The chemical problem at this site is how to cover exposed hydrophobic side chains while accommodating the arginines, lysines and glutamates scattered among them. The target is a DUF433 domain-containing protein from Desulfobacterales, possibly one domain of a longer chain, and the binder is a helical minibinder of 87 residues.

Target sequence: MGIMDIKLNPINIEDYLEIQSNMMRLKGYRIGIEHIVKCYQEGFTAEQISQEFPGVSLMKIYVIIAYYLQNKKTVDKYINQQIFFAEQQMKQDDQKTPLPVVERLRTIRRQKEKVLNENTFFTG

Starting binder: MSEEEAKKELSKLLMIGISTDDEKKRRELAKEIVEFMKKELGIDLSDEDIDLMEEYLKSSEFGSGKDNSPKDLTKRFMKEVDEVLDN

The two are predicted to dock like this:
């Protein structure tokens, strides 16, 4: 028999995207489809997008881009709604305190400045 | 490793850490990030700071709005790191 038996693994979008009523997120990640699509709309290649999101495979990036192009009108509408909702939420969250690790870094900076000032008679 | 190379590597580790939804991987990244900052950048952190880093990776918010992307979040953290390094 001269004919090769070709067996291929299917691509199912549910292996790549978690799709719920108000969310389209990369499965296994906190990254939304909009973060990938925005890079693509700005002219980034899939390879460049993969560099921007280390830990997200190039295969996944290509699948997301293809799915976006197949469903462009619907996904564009979704992305615009997400931007609108995020901007409304930011207006409500003006007085956010930083997370503790950020305060830890600021404390380290202040302590470093204090030690330097005690050890010098002149500004640098 | 140069300071600029170390900052680029730290940015990559942060992006991996904030991006994952896996609790075990998040903890491992928190440990790796704290150790990297101590060893490669000379920042005066301790093992007690691993819990704070893990909480940052889990709980820091990013979204769909302008200037609120995952990359924007890591840039803001790196600004804090730059200020520690720059005196």
């Amino acid at each position: 028999m001269g004919i090769m038996d070709i067996k291929l693994n299917p691509i199912n979008i549910e292996d790549y995207l978690e799709i719920q009523s108000n969310m389209m997120r990369l499965k296994g990640y906190r990254i939304g489809i909009e973060h990938i699509v925005k890079c693509y709309q700005e002219g980034f290649t899939a390879e460049q997008i993969s560099q921007e999101f280390p830990g997200v495979s190039l295969m996944k990036i290509y699948v997301i881009i293809a799915y976006y192009l197949q469903n462009k009108k619907t996904v564009d509408k979704y992305i615009n709604q997400q931007i609108f909702f995020a901007e409304q939420q930011m207006k409500q969250d003006d007085q956010k305190t930083p997370l503790p690790v950020v305060e830890r870094l600021r404390t380290i900076r202040r302590q470093k400045e204090k030690v330097l000032n005690e050890n010098t008679f002149f500004t640098g | 490793m140069s300071e600029e190379e170390a900052k680029k590597e730290l940015s990559k580790l942060l992006m991996i850490g904030i991006s994952t939804d896996d609790e075990k991987k998040r903890r491992e990244l928190a440990k790796e990030i704290v150790e990297f900052m101590k060893k490669e950048l000379g920042i005066d952190l301790s093992d007690e700071d691993i819990d704070l880093m893990e909480e940052y990776l889990k709980s820091s918010e990013f979204g769909s709005g302008k200037d609120n992307s995952p990359k924007d979040l890591t840039k803001r953290f790196m600004k804090e790191v730059d200020e520690v390094l720059d005196n």

The structures are all computed, and each change in binding reflects how a structure prediction model rates that variant's interface, with nothing measured.

At the outset, the binder's first helix lies against the target's loops around Arg30 and Pro54. Its third and fourth helices meet the target stretch from Leu99 to Lys112, and the loop between them reaches toward the target's His35 and Ile83. Each round mutates the baseline, meaning the best design so far.

The first round tries Ser19Ile, in the binder's first helix, which presumably makes the binder superior to the baseline at binding the target. Serine forms a backbone-to-backbone hydrogen bond with the target's Arg30 and rests against its Ile31. Isoleucine keeps both and also reaches the target's Tyr29 and Phe53. Elsewhere, the binder's Met15 gives up Phe53, while its Tyr56 picks up the target's Val102. The likely explanation is that a branched hydrocarbon fills this aromatic and aliphatic patch better than a small hydroxyl side chain. Ile19 is carried forward.

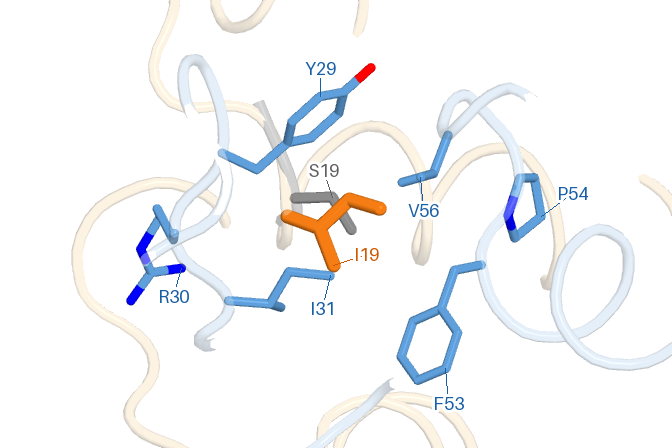
Ser19Ile beside the target's Tyr29, Arg30, Ile31 and Phe53, with the old side chain in gray, the new one in orange and target residues in blue. Dashes in these pictures mark polar contacts in a single prediction; a bond that most other predictions lack is treated as absent in the text.

Next comes Glu83Gly, in the fourth helix, whose predicted binding parallels the baseline. The glutamate only grazes the target's Arg109, and glycine does the same. Opposite charges could pair here, but this acid apparently contributes little. Glu83 stays.

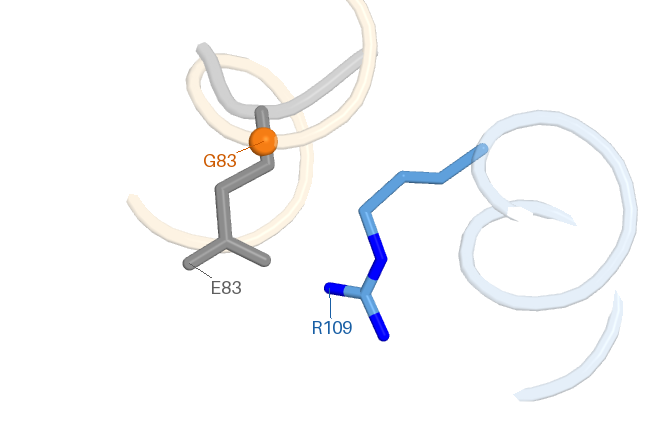
Glu83Gly and the target's Arg109.

Asp21Glu, in the loop after the first helix, leaves the binder about equally potent in the model. Both acids make a backbone hydrogen bond with the target's Gly28 and lie against its Gly28, Tyr29 and Arg30. The longer glutamate comes near the like charge of the target's Glu18, while the binder's Met15 regains Phe53. A main-chain bond should be fairly indifferent to an extra methylene, which may explain the tie. Asp21 is retained.

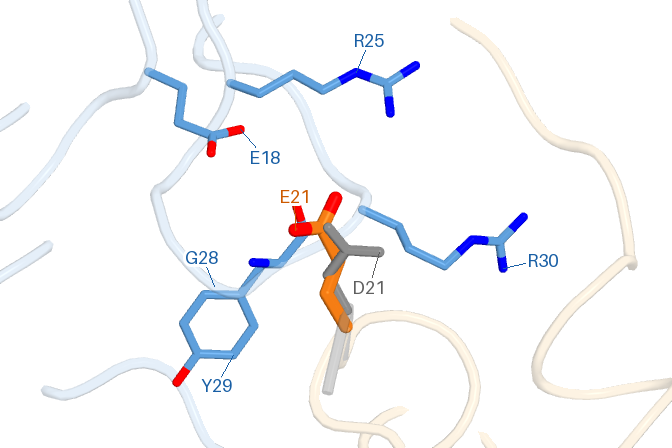
Asp21Glu with the target's Glu18, Arg25, Gly28, Tyr29 and Arg30.

The predicted effect of Val81Phe, in the fourth helix, is a reduction in binding. Valine just brushes the target's Leu105, whereas phenylalanine finds no consistent partner on the target, and the binder's Met37 loses its own contact with Leu105. The ring may be too bulky for this spot and unsettle the surrounding packing. The baseline keeps valine.

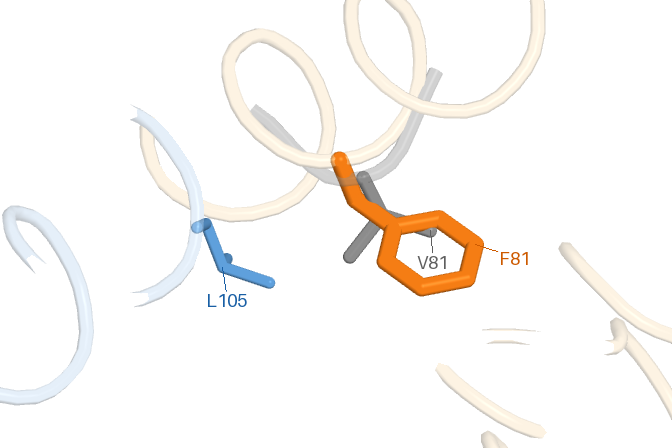
Val81Phe and the target's Leu105.

For Ile19Glu, back in the first helix, the computed binding call is a loss. Glutamate preserves the backbone bond to the target's Arg30 and the contacts with Ile31 and Phe53, and adds a hydrogen bond to the backbone of the target's Gly55, but it lets go of Tyr29. Farther away, the binder's Met37, Asn68 and Pro70 part from the target's Leu105, Met90 and His35, respectively. The new hydrogen bond probably cannot repay the cost of stripping water from a carboxylate in a hydrophobic patch. Ile19 remains.

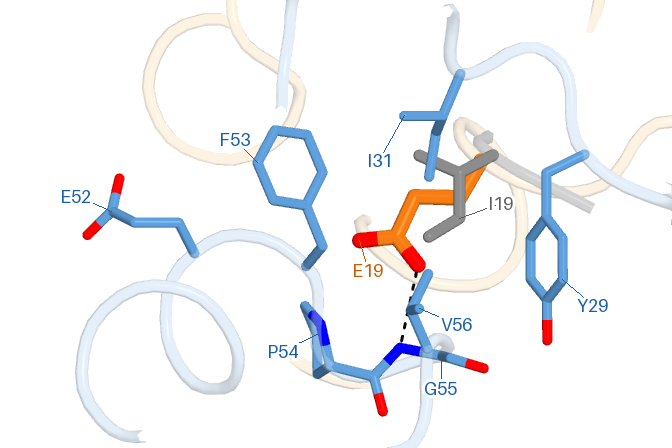
Ile19Glu among the target's Tyr29, Ile31, Phe53 and Gly55.

Gly63Asp, in the loop between the third and fourth helices, is expected to make the binder superior to the baseline. Glycine has only a glancing contact with the target's His35, while aspartate settles against its Ala86. The binder's Glu61 is no longer close to the like charge of the target's Asp93, and the binder's Asn87 leaves the target's Glu113. Aspartate forms no salt bridge, so its charge is not an obvious explanation. Replacing glycine may restrain the loop, and easing the repulsion at Glu61 may help. Asp63 joins Ile19 in the baseline.

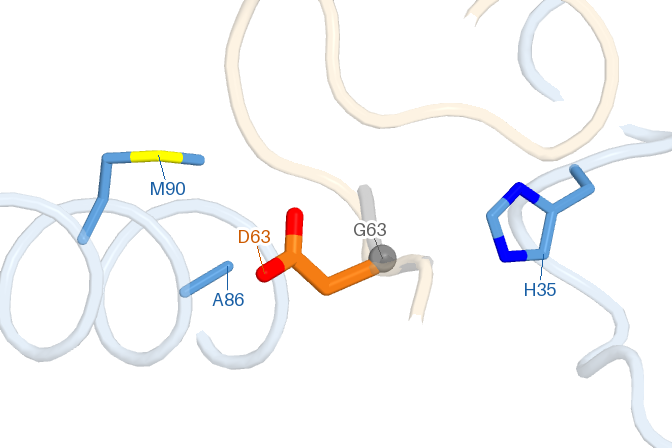
Gly63Asp with the target's His35, Ala86 and Met90.

The Ser60Leu variant, altered near the start of that loop, underperforms the new baseline in predicted binding. Either residue hydrogen-bonds through its backbone to the target's Arg30, and leucine adds contact with the target's Leu99. However, the binder's Ser64 loses the target's Gln82, and its Pro70 loses His35. Accommodating leucine plausibly shifts the loop, at a cost greater than the new hydrophobic contact returns. Serine is kept.

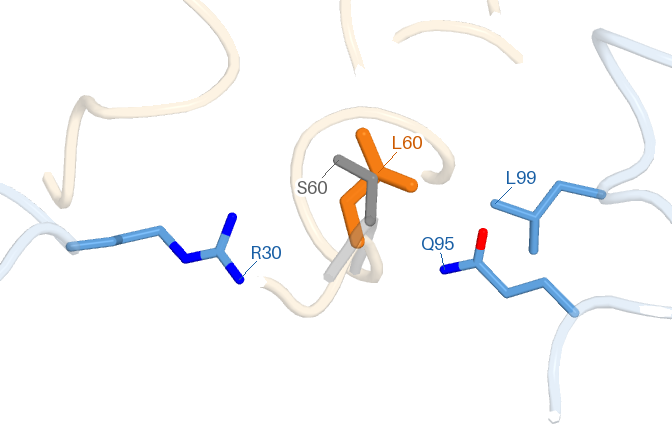
Ser60Leu near the target's Arg30, Gln95 and Leu99.

Tyr56His, in the third helix, may render the binder less potent than the baseline, going by the prediction. Tyrosine spans the target's Leu99, Val101 and Val102, but histidine misses Val102. The binder's Glu61 also loses its salt bridge to the target's Lys96, and its Asn68 leaves Met90. New contacts from the binder's Met15, Leu52 and Phe77, to the target's Phe53, Arg104 and Val102 respectively, do not compensate. A smaller, more polar ring seems a poorer cover for this aliphatic surface, and Tyr56 stays.

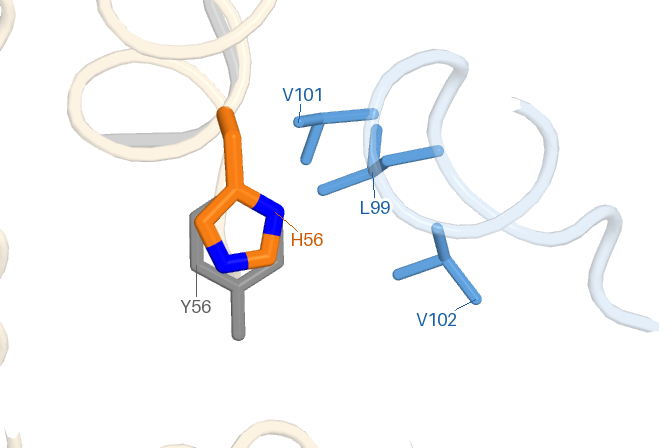
Tyr56His against the target's Leu99, Val101 and Val102.

At the binder's C-terminus, the modelled effect of Asn87Ser on binding is neutral. Asparagine rests on the target's Lys112, and serine rests on Glu113 instead, while the binder's Asn68 drops its contact with Met90. Trading one peripheral contact for another at a chain end appears to matter little, and the baseline stands.

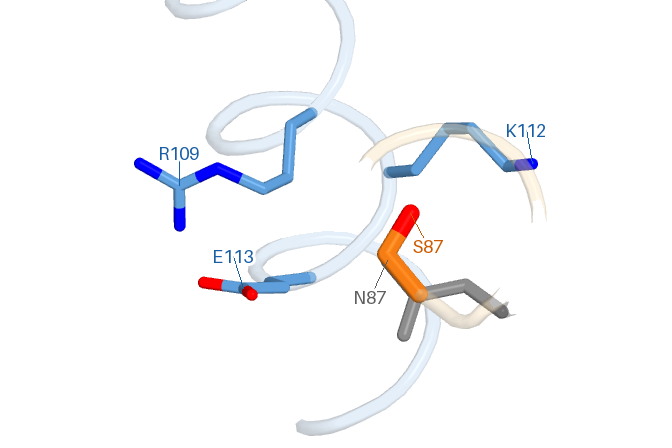
Asn87Ser with the target's Arg109, Lys112 and Glu113.

The predicted binding call for Lys66Glu, in the loop before the fourth helix, is no change. Lysine skims the target's Glu87 and Met90, glutamate has no lasting target contact, and the binder's Asn68 again leaves Met90. Tolerance of a charge reversal suggests that this side chain mostly sees solvent. Lys66 remains.

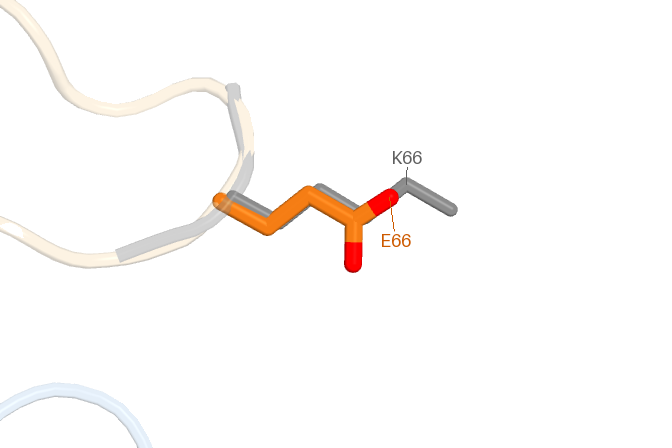
Lys66Glu, with no target residue near enough to be drawn.

Glu83Gly returns, now in a binder carrying Asp63, and presumably leaves binding on par with the baseline. This time the glutamate sits properly against the target's Arg109. Glycine reduces that to a graze, and the binder's Asn68 loses Met90. Even this closer contact with the arginine looks dispensable, though its removal offers no advantage and Glu83 stays.

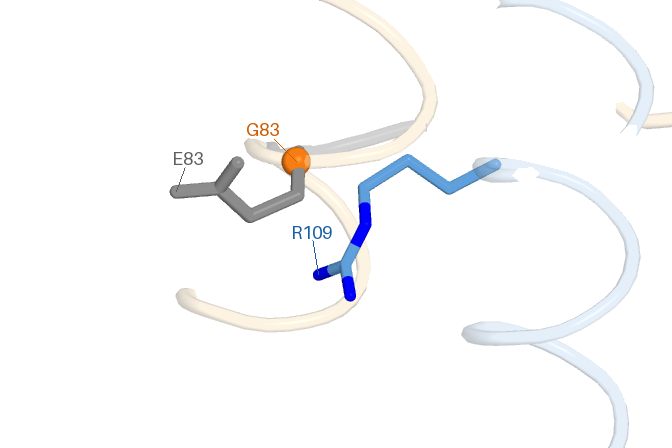
Glu83Gly and the target's Arg109, in the binder carrying Asp63.

With Lys58Trp, in the third helix, computed binding parallels the baseline. Both side chains remain at the fringe of the target's Arg30. The binder's Glu55 gains contact with the target's Pro100, while its Glu61 moves back near the target's Asp93. An indole can stack on arginine, but this one evidently lacks the placement to do so, and it is not adopted.

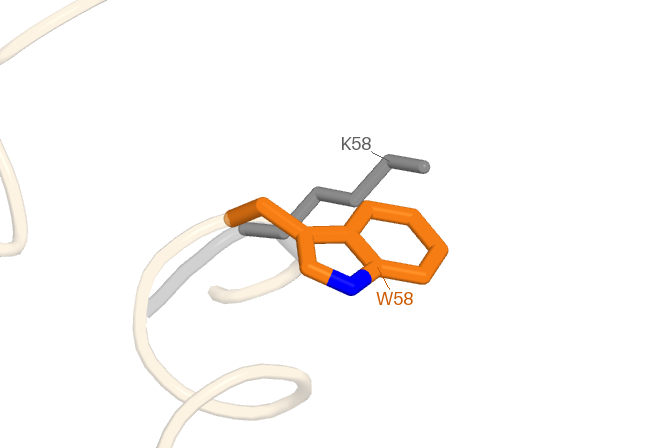
Lys58Trp, with no target residue close enough to appear.

Gly65Ser, in the loop before the fourth helix, is predicted to leave the binder equally potent. Serine firms up glycine's faint contacts with the target's Ala86 and Glu87. Meanwhile, the binder's neighboring Ser64 loses its hydrogen bond to the target's Glu34 and its contact with Gln82. The binder's Asn68 also leaves Met90, and its Glu61 approaches Asp93. The gains and losses may simply cancel, so filling out a loop glycine is no general recipe. Gly65 is kept.

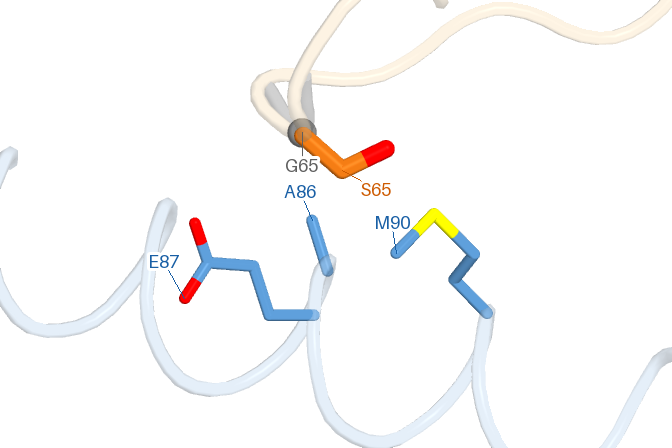
Gly65Ser beside the target's Ala86, Glu87 and Met90.

Judged against the baseline, the expected effect of Asn87Arg on binding is neutral. The terminal asparagine's contact with the target's Lys112 disappears, and arginine settles on no target residue. Together with the serine result, this suggests that the interface depends little on the terminal side chain. Asn87 stays.

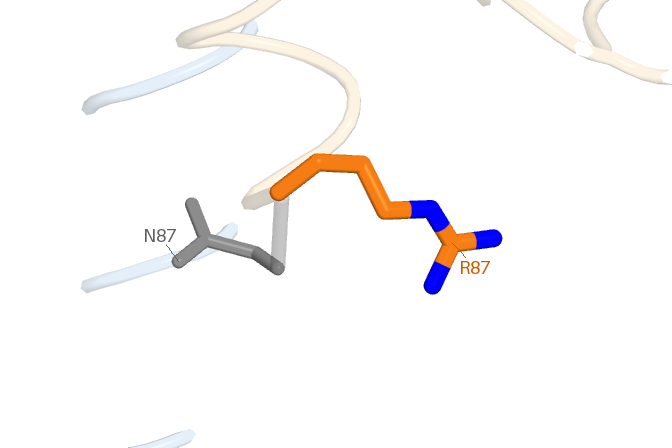
Asn87Arg, with the old binder laid onto the new pose and no target residue near enough to be drawn.

For Leu57Met, in the third helix, the modelled binding call is no change. The hydrogen bond to the target's Arg30 comes from the backbone and survives the swap. The binder's Glu83 gains a salt bridge with the target's Arg109, while its Asp21 and Asn68 lose their packing against Arg30 and Met90, respectively. A similarly sized hydrophobic residue seems to support the main chain equally well, and leucine is retained.

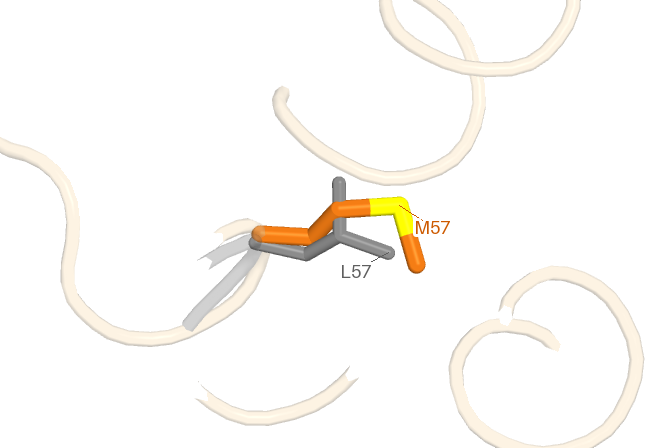
Leu57Met, shown without target residues because none lies close enough.

Val81Ile, in the fourth helix, presumably puts binding on par with the baseline. The extra carbon turns valine's slight touch on the target's Leu105 into real packing, without a discernible benefit. Set beside phenylalanine, this suggests room for a modest aliphatic extension but not for a large ring. Val81 remains.

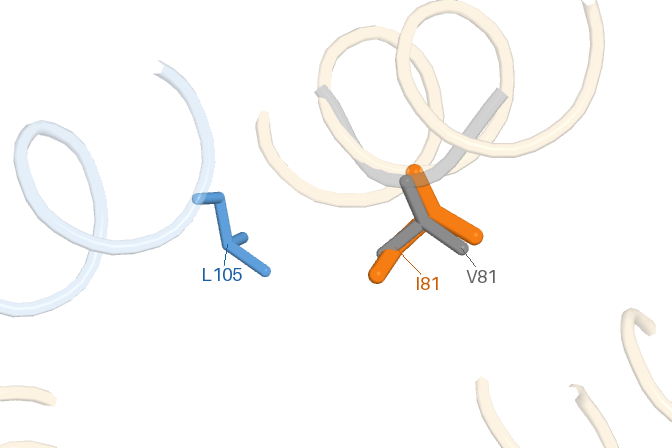
Val81Ile against the target's Leu105.

The best design overall carries Ser19Ile and Gly63Asp. It is predicted to bind better than the starting binder, and its interface is modelled with confidence.

Final binder: MSEEEAKKELSKLLMIGIITDDEKKRRELAKEIVEFMKKELGIDLSDEDIDLMEEYLKSSEFDSGKDNSPKDLTKRFMKEVDEVLDN

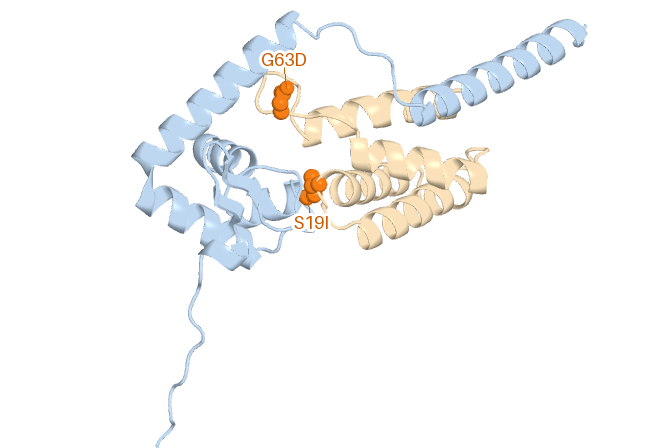
The whole final complex, with the target in pale blue, the binder in pale orange, and the side chains changed by Ser19Ile and Gly63Asp as orange spheres.

The predictions favor a binder that covers two hydrophobic regions of this target. The patch formed by the target's Tyr29, Ile31 and Phe53 prefers a branched nonpolar side chain at binder position 19, with isoleucine ahead of both serine and glutamate. The target's Leu99, Val101 and Val102 prefer the broad ring of tyrosine to histidine at binder position 56. Beside the target's Leu105, binder position 81 is suited to valine or isoleucine. In the binder's connecting loop, the model favors aspartate over glycine at 63 and a small serine over leucine at 60.

The best design also holds the target's Gly28 and Arg30 through backbone hydrogen bonds, and pairs the binder's Asp49, Glu61, Lys71 and Glu80 with the target's Arg104, Lys96, Glu52 and Arg106, respectively, although no round mutates those pairs directly. The substitutions tried at binder positions 21, 57, 58, 65, 66, 83 and 87 make little predicted difference. What the predictions argue against is putting an acid into the patch at 19, shrinking the ring at 56, or adding bulk at 60 or 81 that costs the binder its other contacts.